The target was LptA from Corallincola, a protein of the system that exports lipopolysaccharide to the bacterial outer membrane. The binder was a nanobody, numbered here sequentially along its chain.

Target sequence: MNLKNRFTFSLVGLLLTTSASLSAVESDFNKEVRVDAKRQSIDIQKGIISFFDDVTVNQGTLQIFADTLQVEQSAGAGKEVLIAVGKPAKFSQVLESGQKMHAEAAEIRYRLADNTIQLTGAAVLTQQDSVVKGETIHYDIAKQKMVAESGTDKDDRVTTIFLPEQLQQQLGESKE

Starting nanobody: EVQLVESGGGLVQAGGSLRLSCVASGITSGLNSMAWYRQPPGNERDWVATIFRRILSYADSVKGRFTVSRDNAKNTLYLQMNSLEPEDTATYYCWDEKNEIWGQGTLVTVSS

Folding the sequences together gives this model.
Amino acid sequence: MNLKNRFTFSLVGLLLTTSASLSAVESDFNKEVRVDAKRQSIDIQKGIISFFDDVTVNQGTLQIFADTLQVEQSAGAGKEVLIAVGKPAKFSQVLESGQKMHAEAAEIRYRLADNTIQLTGAAVLTQQDSVVKGETIHYDIAKQKMVAESGTDKDDRVTTIFLPEQLQQQLGESKE
Amino acid sequence: EVQLVESGGGLVQAGGSLRLSCVASGITSGLNSMAWYRQPPGNERDWVATIFRRILSYADSVKGRFTVSRDNAKNTLYLQMNSLEPEDTATYYCWDEKNEIWGQGTLVTVSS
Repeated sequence: MNLKNRFTFSLVGLLLTTSASLSAVESDFNKEVRVDAKRQSIDIQKGIISFFDDVTVNQGTLQIFADTLQVEQSAGAGKEVLIAVGKPAKFSQVLESGQKMHAEAAEIRYRLADNTIQLTGAAVLTQQDSVVKGETIHYDIAKQKMVAESGTDKDDRVTTIFLPEQLQQQLGESKE
Repeated sequence: EVQLVESGGGLVQAGGSLRLSCVASGITSGLNSMAWYRQPPGNERDWVATIFRRILSYADSVKGRFTVSRDNAKNTLYLQMNSLEPEDTATYYCWDEKNEIWGQGTLVTVSS
């Protein structure tokens, strides 16, 4: 359906209320995933492509930096899982508010099918003045939601602040 | 029955551009797992770029200069090569991962 053309013919202000960015600006998760690395290795039987040495992933404003990256294809087309490992691996994205979100962990797992990121191993997520730390952080790229968890060790702790969708929505709405 | 035929190679001056094509016959499921490799004279074959579904990947040596793409309607894989350097001189090969088939290659010579 071409909502923009239909609304353009009617000349109704709803053109400004239909995520007008659909035809002018494409969200990160709809864009192609680009991987840059020094070396690639393919295991056809396991369905794994591995990248080595200063690996960079780009998808619109979404960026991952790591020492290695594996792409697992076993779940089928469109369900690939990107597994980035580093010391630390780093993630960033520009949010709808215009603010840049940063995260780091030992492992970053990006599931393309549902546009979710799992940060594991001394995970830290930083957004403006908010910091969340834990063993594991789950982040939904499209909804900009996150949940932090402690590890299983008795001495593990979570430094948790709510960075809920409501706070991001509130900040986006009031900011400008 | 899968066959890959590269074309578009030739002589070009440094700083110039070329577009290589790889026509794939016998592939009916789309060009979802294919790569470009190159073999410089007297050297081993090096990885250049890969298309894997919606993931595009590049060797650091061609980053920002080369672009891999596909046209599934024409069953053709492309390599757009910009800002060519003499070190890009090589025979370029198309490779289909699933069937493990190579094309015959197309020679690119970049003169200084």

The site centred on a target strand running through V33, V35 and A37, with nearby hydrophobic side chains such as I42, I49, F51 and V71. The nanobody's CDR2 paired with this strand through backbone hydrogen bonds, while its CDR3 lay against target I42 and I44. Nothing was made or assayed, and every structure and binding outcome below was computed.

## Round 1: F52L, R53Q, E97G

These edits were predicted to diminish binding relative to the start. In CDR2, L52 touched target I49, V71 and Q73, as phenylalanine had. Q53 stayed beside target A77 and E80 but lost arginine's salt bridge to E80 and its hydrogen bond to the G76 backbone. In CDR3, G97 gave up contact with target I42 and only grazed I44. Either loss could have contributed, and the start remained the running best.

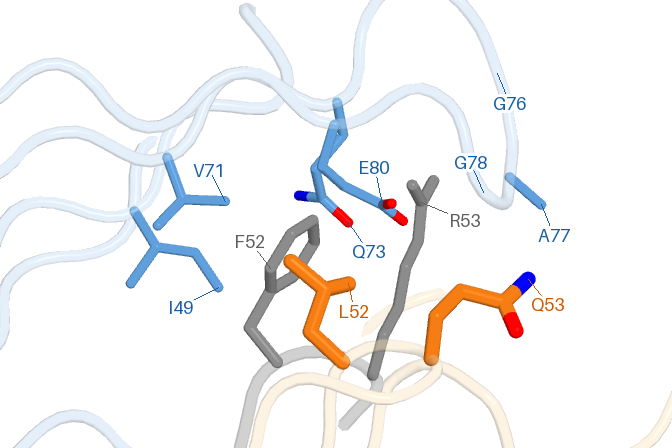
R53Q and F52L near target I49, V71, Q73 and E80, with old side chains gray, new ones orange and target residues blue. Throughout, dashed lines are the polar contacts of just the one model drawn; the text follows the consensus of the predictions, so the two can differ.

## Round 2: S33H, R54K, E100Q

This combination was expected to leave affinity about the same. In CDR1, where serine had made no lasting contact, H33 reached target I44 and hydrogen-bonded to Q73. However, K54 in CDR2 lost arginine's hydrogen bonds to the target backbone at F29, V33 and L112, and Q100 in CDR3 drifted off I44. Gains and losses may have cancelled, and the edits were not kept.

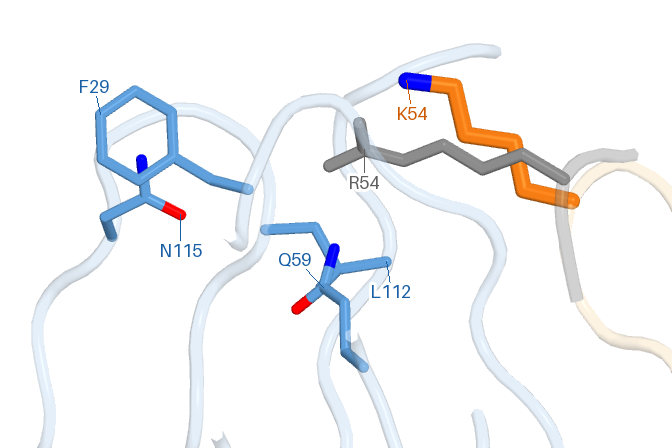
R54K with target F29, Q59, L112 and N115.

## Round 3: F52W, I55L, Y58M

Together, these CDR2 edits were predicted to diminish binding sharply. Previously, F52 had rested against target I49 and V71, I55 against V33, V71, E80 and L112, and Y58 against R34. The variant could not be placed reliably, so its contacts offered no explanation. Altering the shape of several interface side chains may have spoiled the fit, and all were discarded.

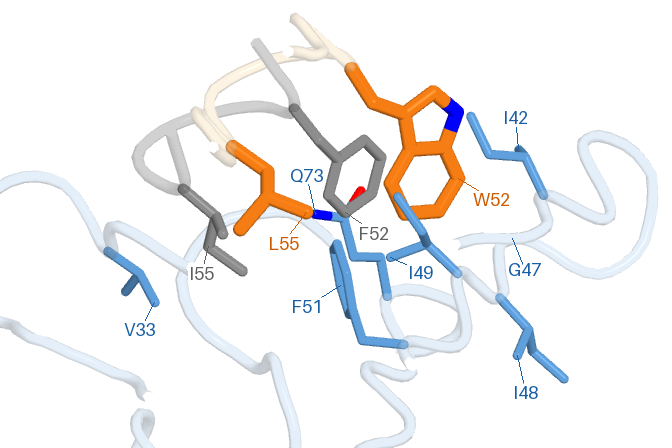
F52W and I55L near target V33, I49, F51 and Q73.

## Round 4: F52I, R54K, E100Q

Affinity was expected to be enhanced by this set, which became the running best. I52 retained phenylalanine's contacts with target I49, V71 and Q73. K54 lost the hydrogen bond to L112 but this time held those to the F29 and V33 backbones, and Q100 stayed against I44. Elsewhere, binder S33 gained a hydrogen bond to target Q73, and framework Y37 gained one to Q40.

R54K and E100Q had also appeared in round 2, which hinted that the compact, branched isoleucine suited this hydrophobic patch. F52I was never tried alone, however.

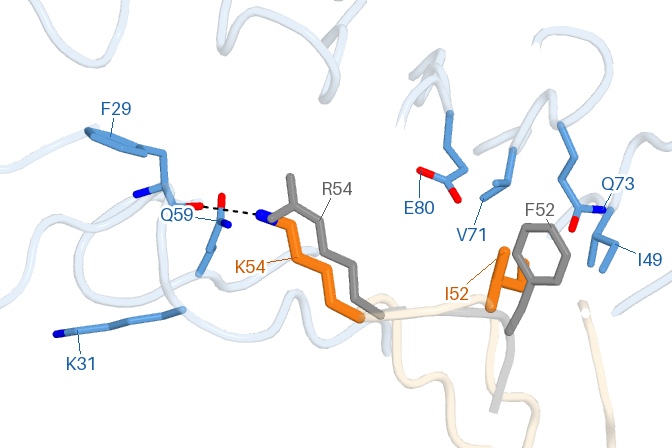
R54K and F52I near target F29, I49, V71 and Q73.

## Round 5: R53Y, S57T, E97Y

These edits were expected to reduce affinity greatly and were dropped. Y53 touched target G78, E80 and L112, but could not replace arginine's salt bridge to E80. T57 kept serine's contacts with V35 and F51 and added a hydrogen bond to the V35 backbone. Y97 traded the hydrogen bond that glutamate now made to Q73 for contact with I42 and I49. Binder Y58 and D60 both lost their backbone pairing with target A37, suggesting that the added bulk had loosened that end of the strand.

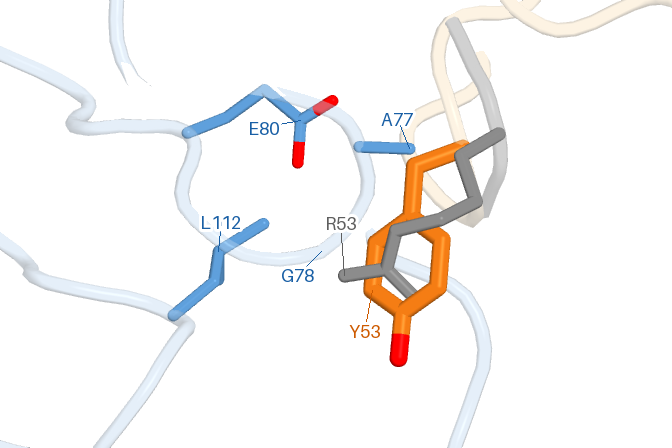
R53Y with target A77, G78, E80 and L112.

## Round 6: S33Y, L56M

A steep drop in binding was predicted for this pair. Y33 only brushed target Q73, to which serine had been hydrogen-bonded. In CDR2, M56 preserved leucine's contact with E32 and its backbone pairing with V33 and V35. Nearby, binder R53 lost its salt bridge to E80, and K54 its hydrogen bond to F29. Tyrosine may have been too large for its place, though the effects could not be separated. Neither edit was kept.

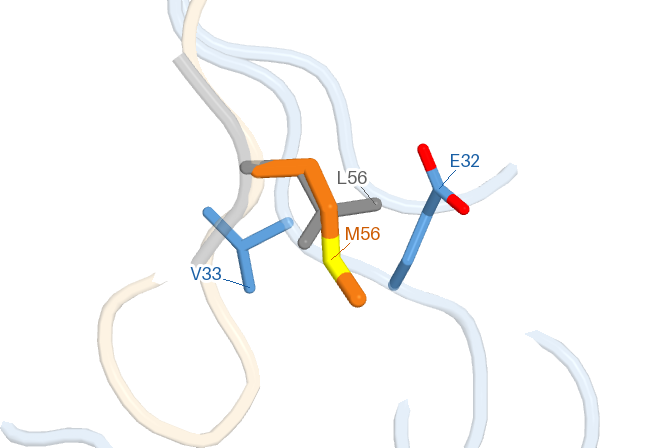
L56M beside target E32 and V33.

## Round 7: I52N, K54G, L56Q

This trio was predicted to diminish binding severely and was set aside. No dependable model of the complex emerged, so any reason was conjecture. Asparagine put a polar group where I52 had met target I49 and V71. Glycine probably made the loop more flexible where K54 had paired with V33, and glutamine replaced the leucine that had lain against E32.

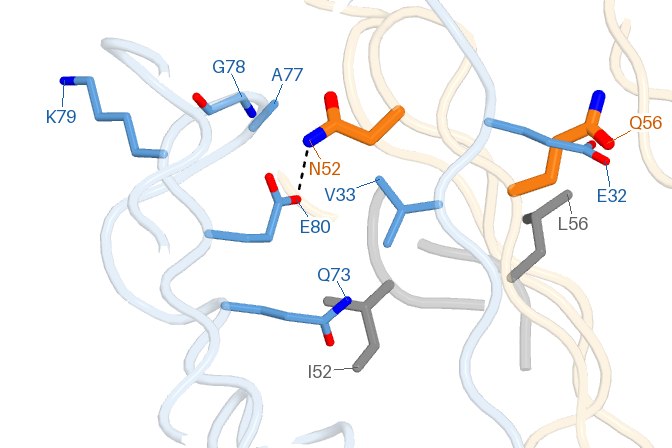
L56Q and I52N near target E32, V33, Q73 and E80.

## Round 8: S33H, E97I

Both edits were carried into a new running best, as together they were predicted to boost binding. H33 maintained the hydrogen bond to target Q73 that serine had made. I97 surrendered glutamate's hydrogen bond to Q73 and settled against I42. A medium-sized hydrophobic side chain plausibly suited that nonpolar surface better than a charged one, although histidine may have shared the credit.

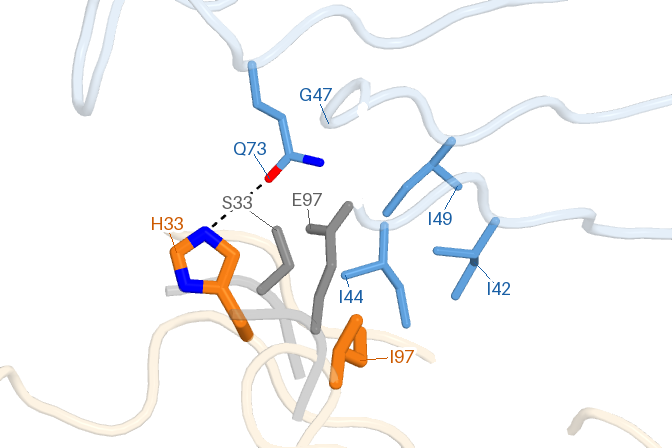
E97I and S33H near target I42, I44, I49 and Q73.

## Round 9: I55V, S57N

These CDR2 edits were expected to reduce affinity substantially, and the running best stood. The variant's position on the target was too uncertain for contacts to be read. Valine shortened a side chain that had reached target V33, V71, E80 and L112, while asparagine placed a larger polar group beside F51. Either could have weakened the hydrophobic centre of the interface.

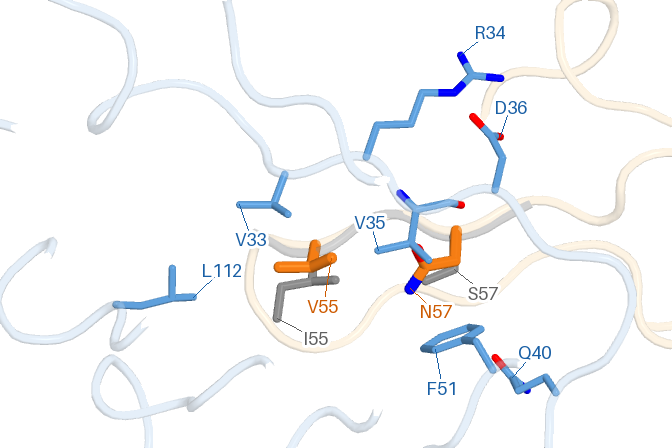
I55V and S57N laid onto the earlier design's pose, near target V33, V35, F51 and L112.

## Round 10: L56F, Y58E

Binding was predicted to be greatly diminished by this pair, which was not kept. F56 reproduced leucine's contacts with target E32, V33 and V35. E58 formed a salt bridge with R34, where tyrosine had rested, but brought its negative charge close to target D36 and lost the backbone pairing with V35 and A37. Those costs apparently outweighed both that salt bridge and another gained between binder K63 and D36, though F56 could also have contributed.

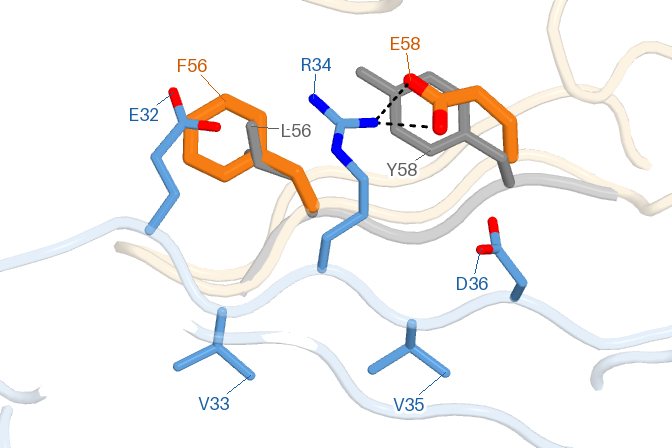
L56F and Y58E along target E32, V33, R34, V35 and D36.

## Round 11: I55W

On its own, I55W was expected to reduce affinity by a wide margin. Tryptophan kept isoleucine's contacts with target V33, V71 and E80, left L112, and reached V35 and L82. Around it, binder H33 and I52 lost their hold on target Q73, and W47 lost a hydrogen bond to Q40. The large ring seemed to fit only by shifting the rest of the interface, so I55 stayed.

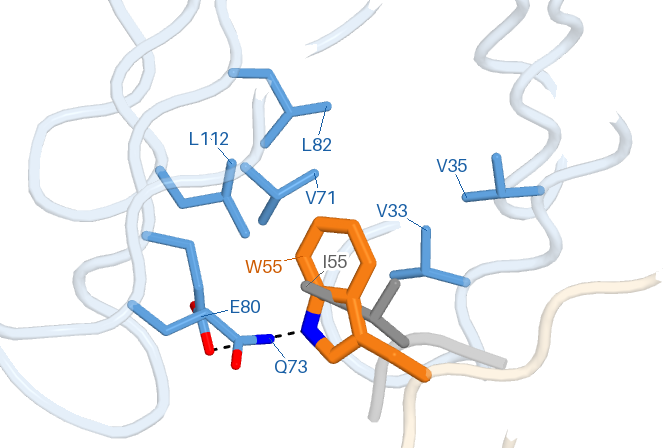
I55W among target V33, V35, V71, E80, L82 and L112.

## Round 12: S57A

Removing this CDR2 hydroxyl was predicted to boost binding, and the variant became the running best. Serine had touched only target F51 in the preceding design, whereas alanine met both V35 and F51. Binder I52 also regained contact with V71. A small nonpolar side chain probably suited this space because it buried no polar group, a reading consistent with the poor showing of the designs carrying threonine or asparagine here.

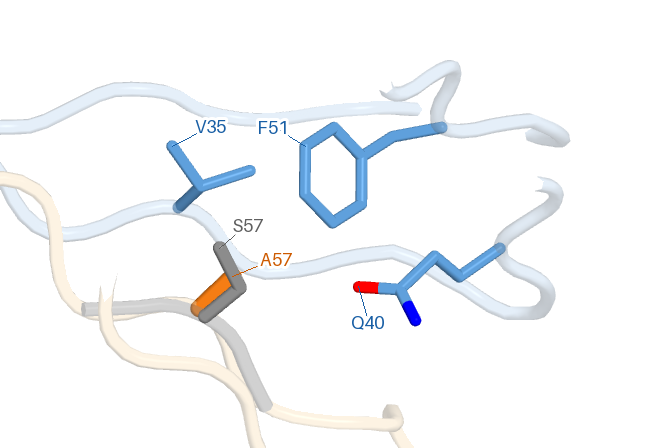
S57A with target V35, Q40 and F51.

## Round 13: A59N

No appreciable change in affinity was expected from A59N. At the end of CDR2, alanine had only skimmed target A37, while asparagine hydrogen-bonded to the K38 backbone. Neighbouring binder D60 gained a hydrogen bond to the A37 backbone but also approached the like charge of target D36, perhaps offsetting the gains. A59 was retained.

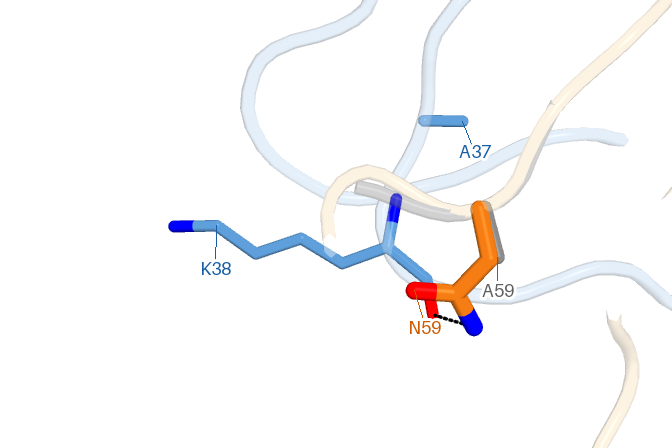
A59N beside target A37 and K38.

## Round 14: N32R, Y58D

This pair was predicted to diminish binding and was not adopted. In CDR1, R32 made only glancing contact with target A77, where asparagine had made no steady contact at all. D58 kept the backbone pairing with V35 and A37 and replaced tyrosine's packing against R34 with a salt bridge. Like glutamate in round 10, it sat near target D36, so repulsion and loss of the aromatic ring were plausible causes.

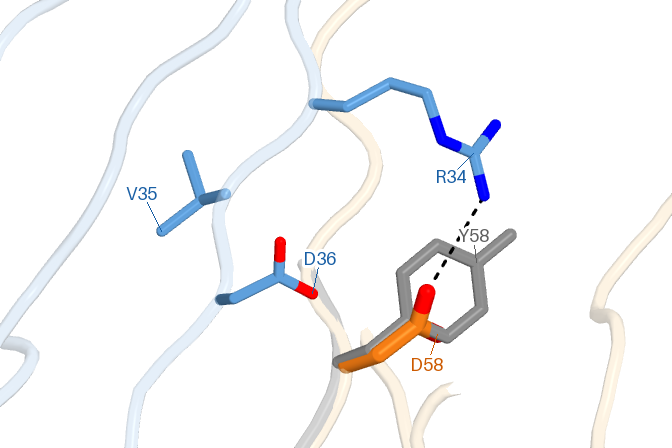
Y58D with target R34, V35 and D36.

## Round 15: L56I

L56I was expected to leave affinity essentially unchanged, and leucine stayed. Isoleucine made the same contact with target E32 and the same backbone hydrogen bonds to V33 and V35. Because this position bound largely through its main chain, a similar side chain was probably easy to accommodate.

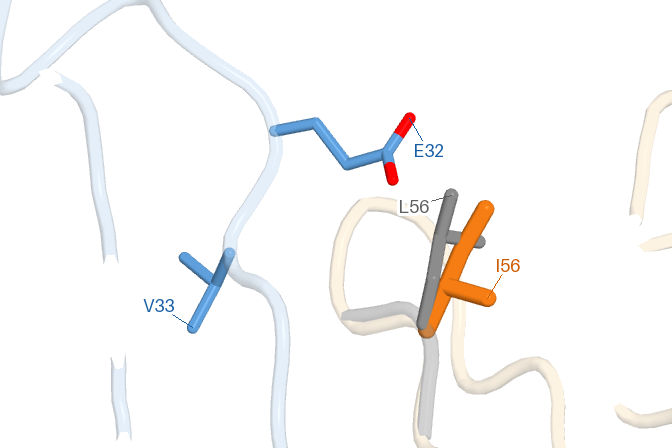
L56I beside target E32 and V33.

## The final design

The best design overall came from round 12 and carried S33H, F52I, R54K, S57A, E97I and E100Q. It was expected to enhance affinity greatly over the start, and its interface was modelled with confidence.

Final nanobody: EVQLVESGGGLVQAGGSLRLSCVASGITSGLNHMAWYRQPPGNERDWVATIIRKILAYADSVKGRFTVSRDNAKNTLYLQMNSLEPEDTATYYCWDIKNQIWGQGTLVTVSS

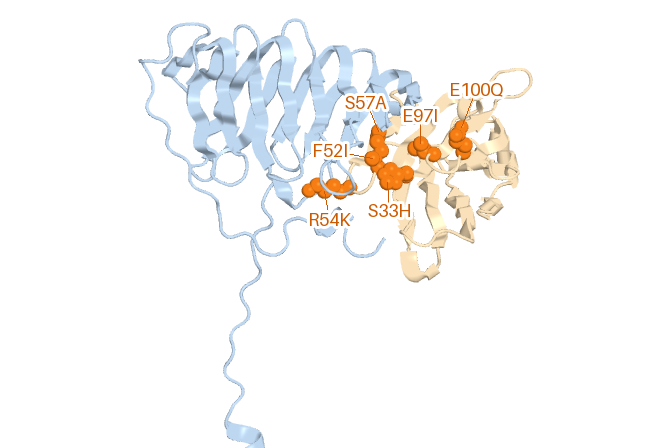
The whole final complex, with the target pale blue, the binder pale orange and side chains that differ from the start as orange spheres.

## What the target wanted

The predictions favored intact backbone pairing of binder positions 54, 56, 58 and 60 with target V33, V35 and A37. Beside that strand, they favored modest hydrophobic side chains: isoleucine at 52 against target I49 and V71, isoleucine at 55 against V33, V71 and L112, and alanine at 57 against V35 and F51. Leucine or isoleucine served at 56. In CDR3, W95, I97 and Q100 covered target I42 and I44.

Around this core, the favored design had arginine at 53 for target E80, histidine at 33 for Q73 and tyrosine at 58 against R34. Framework W47 lay against target F51 and joined binder Y37 and T50 in hydrogen-bonding to Q40.

The clearest predicted liability was tryptophan at 55. With less certainty, since the edits came in groups, the predictions also argued against tyrosine at 33 or 97, tryptophan or asparagine at 52, larger polar residues at 57, loss of the positive charge at 53, and an acidic residue at 58 beside target D36.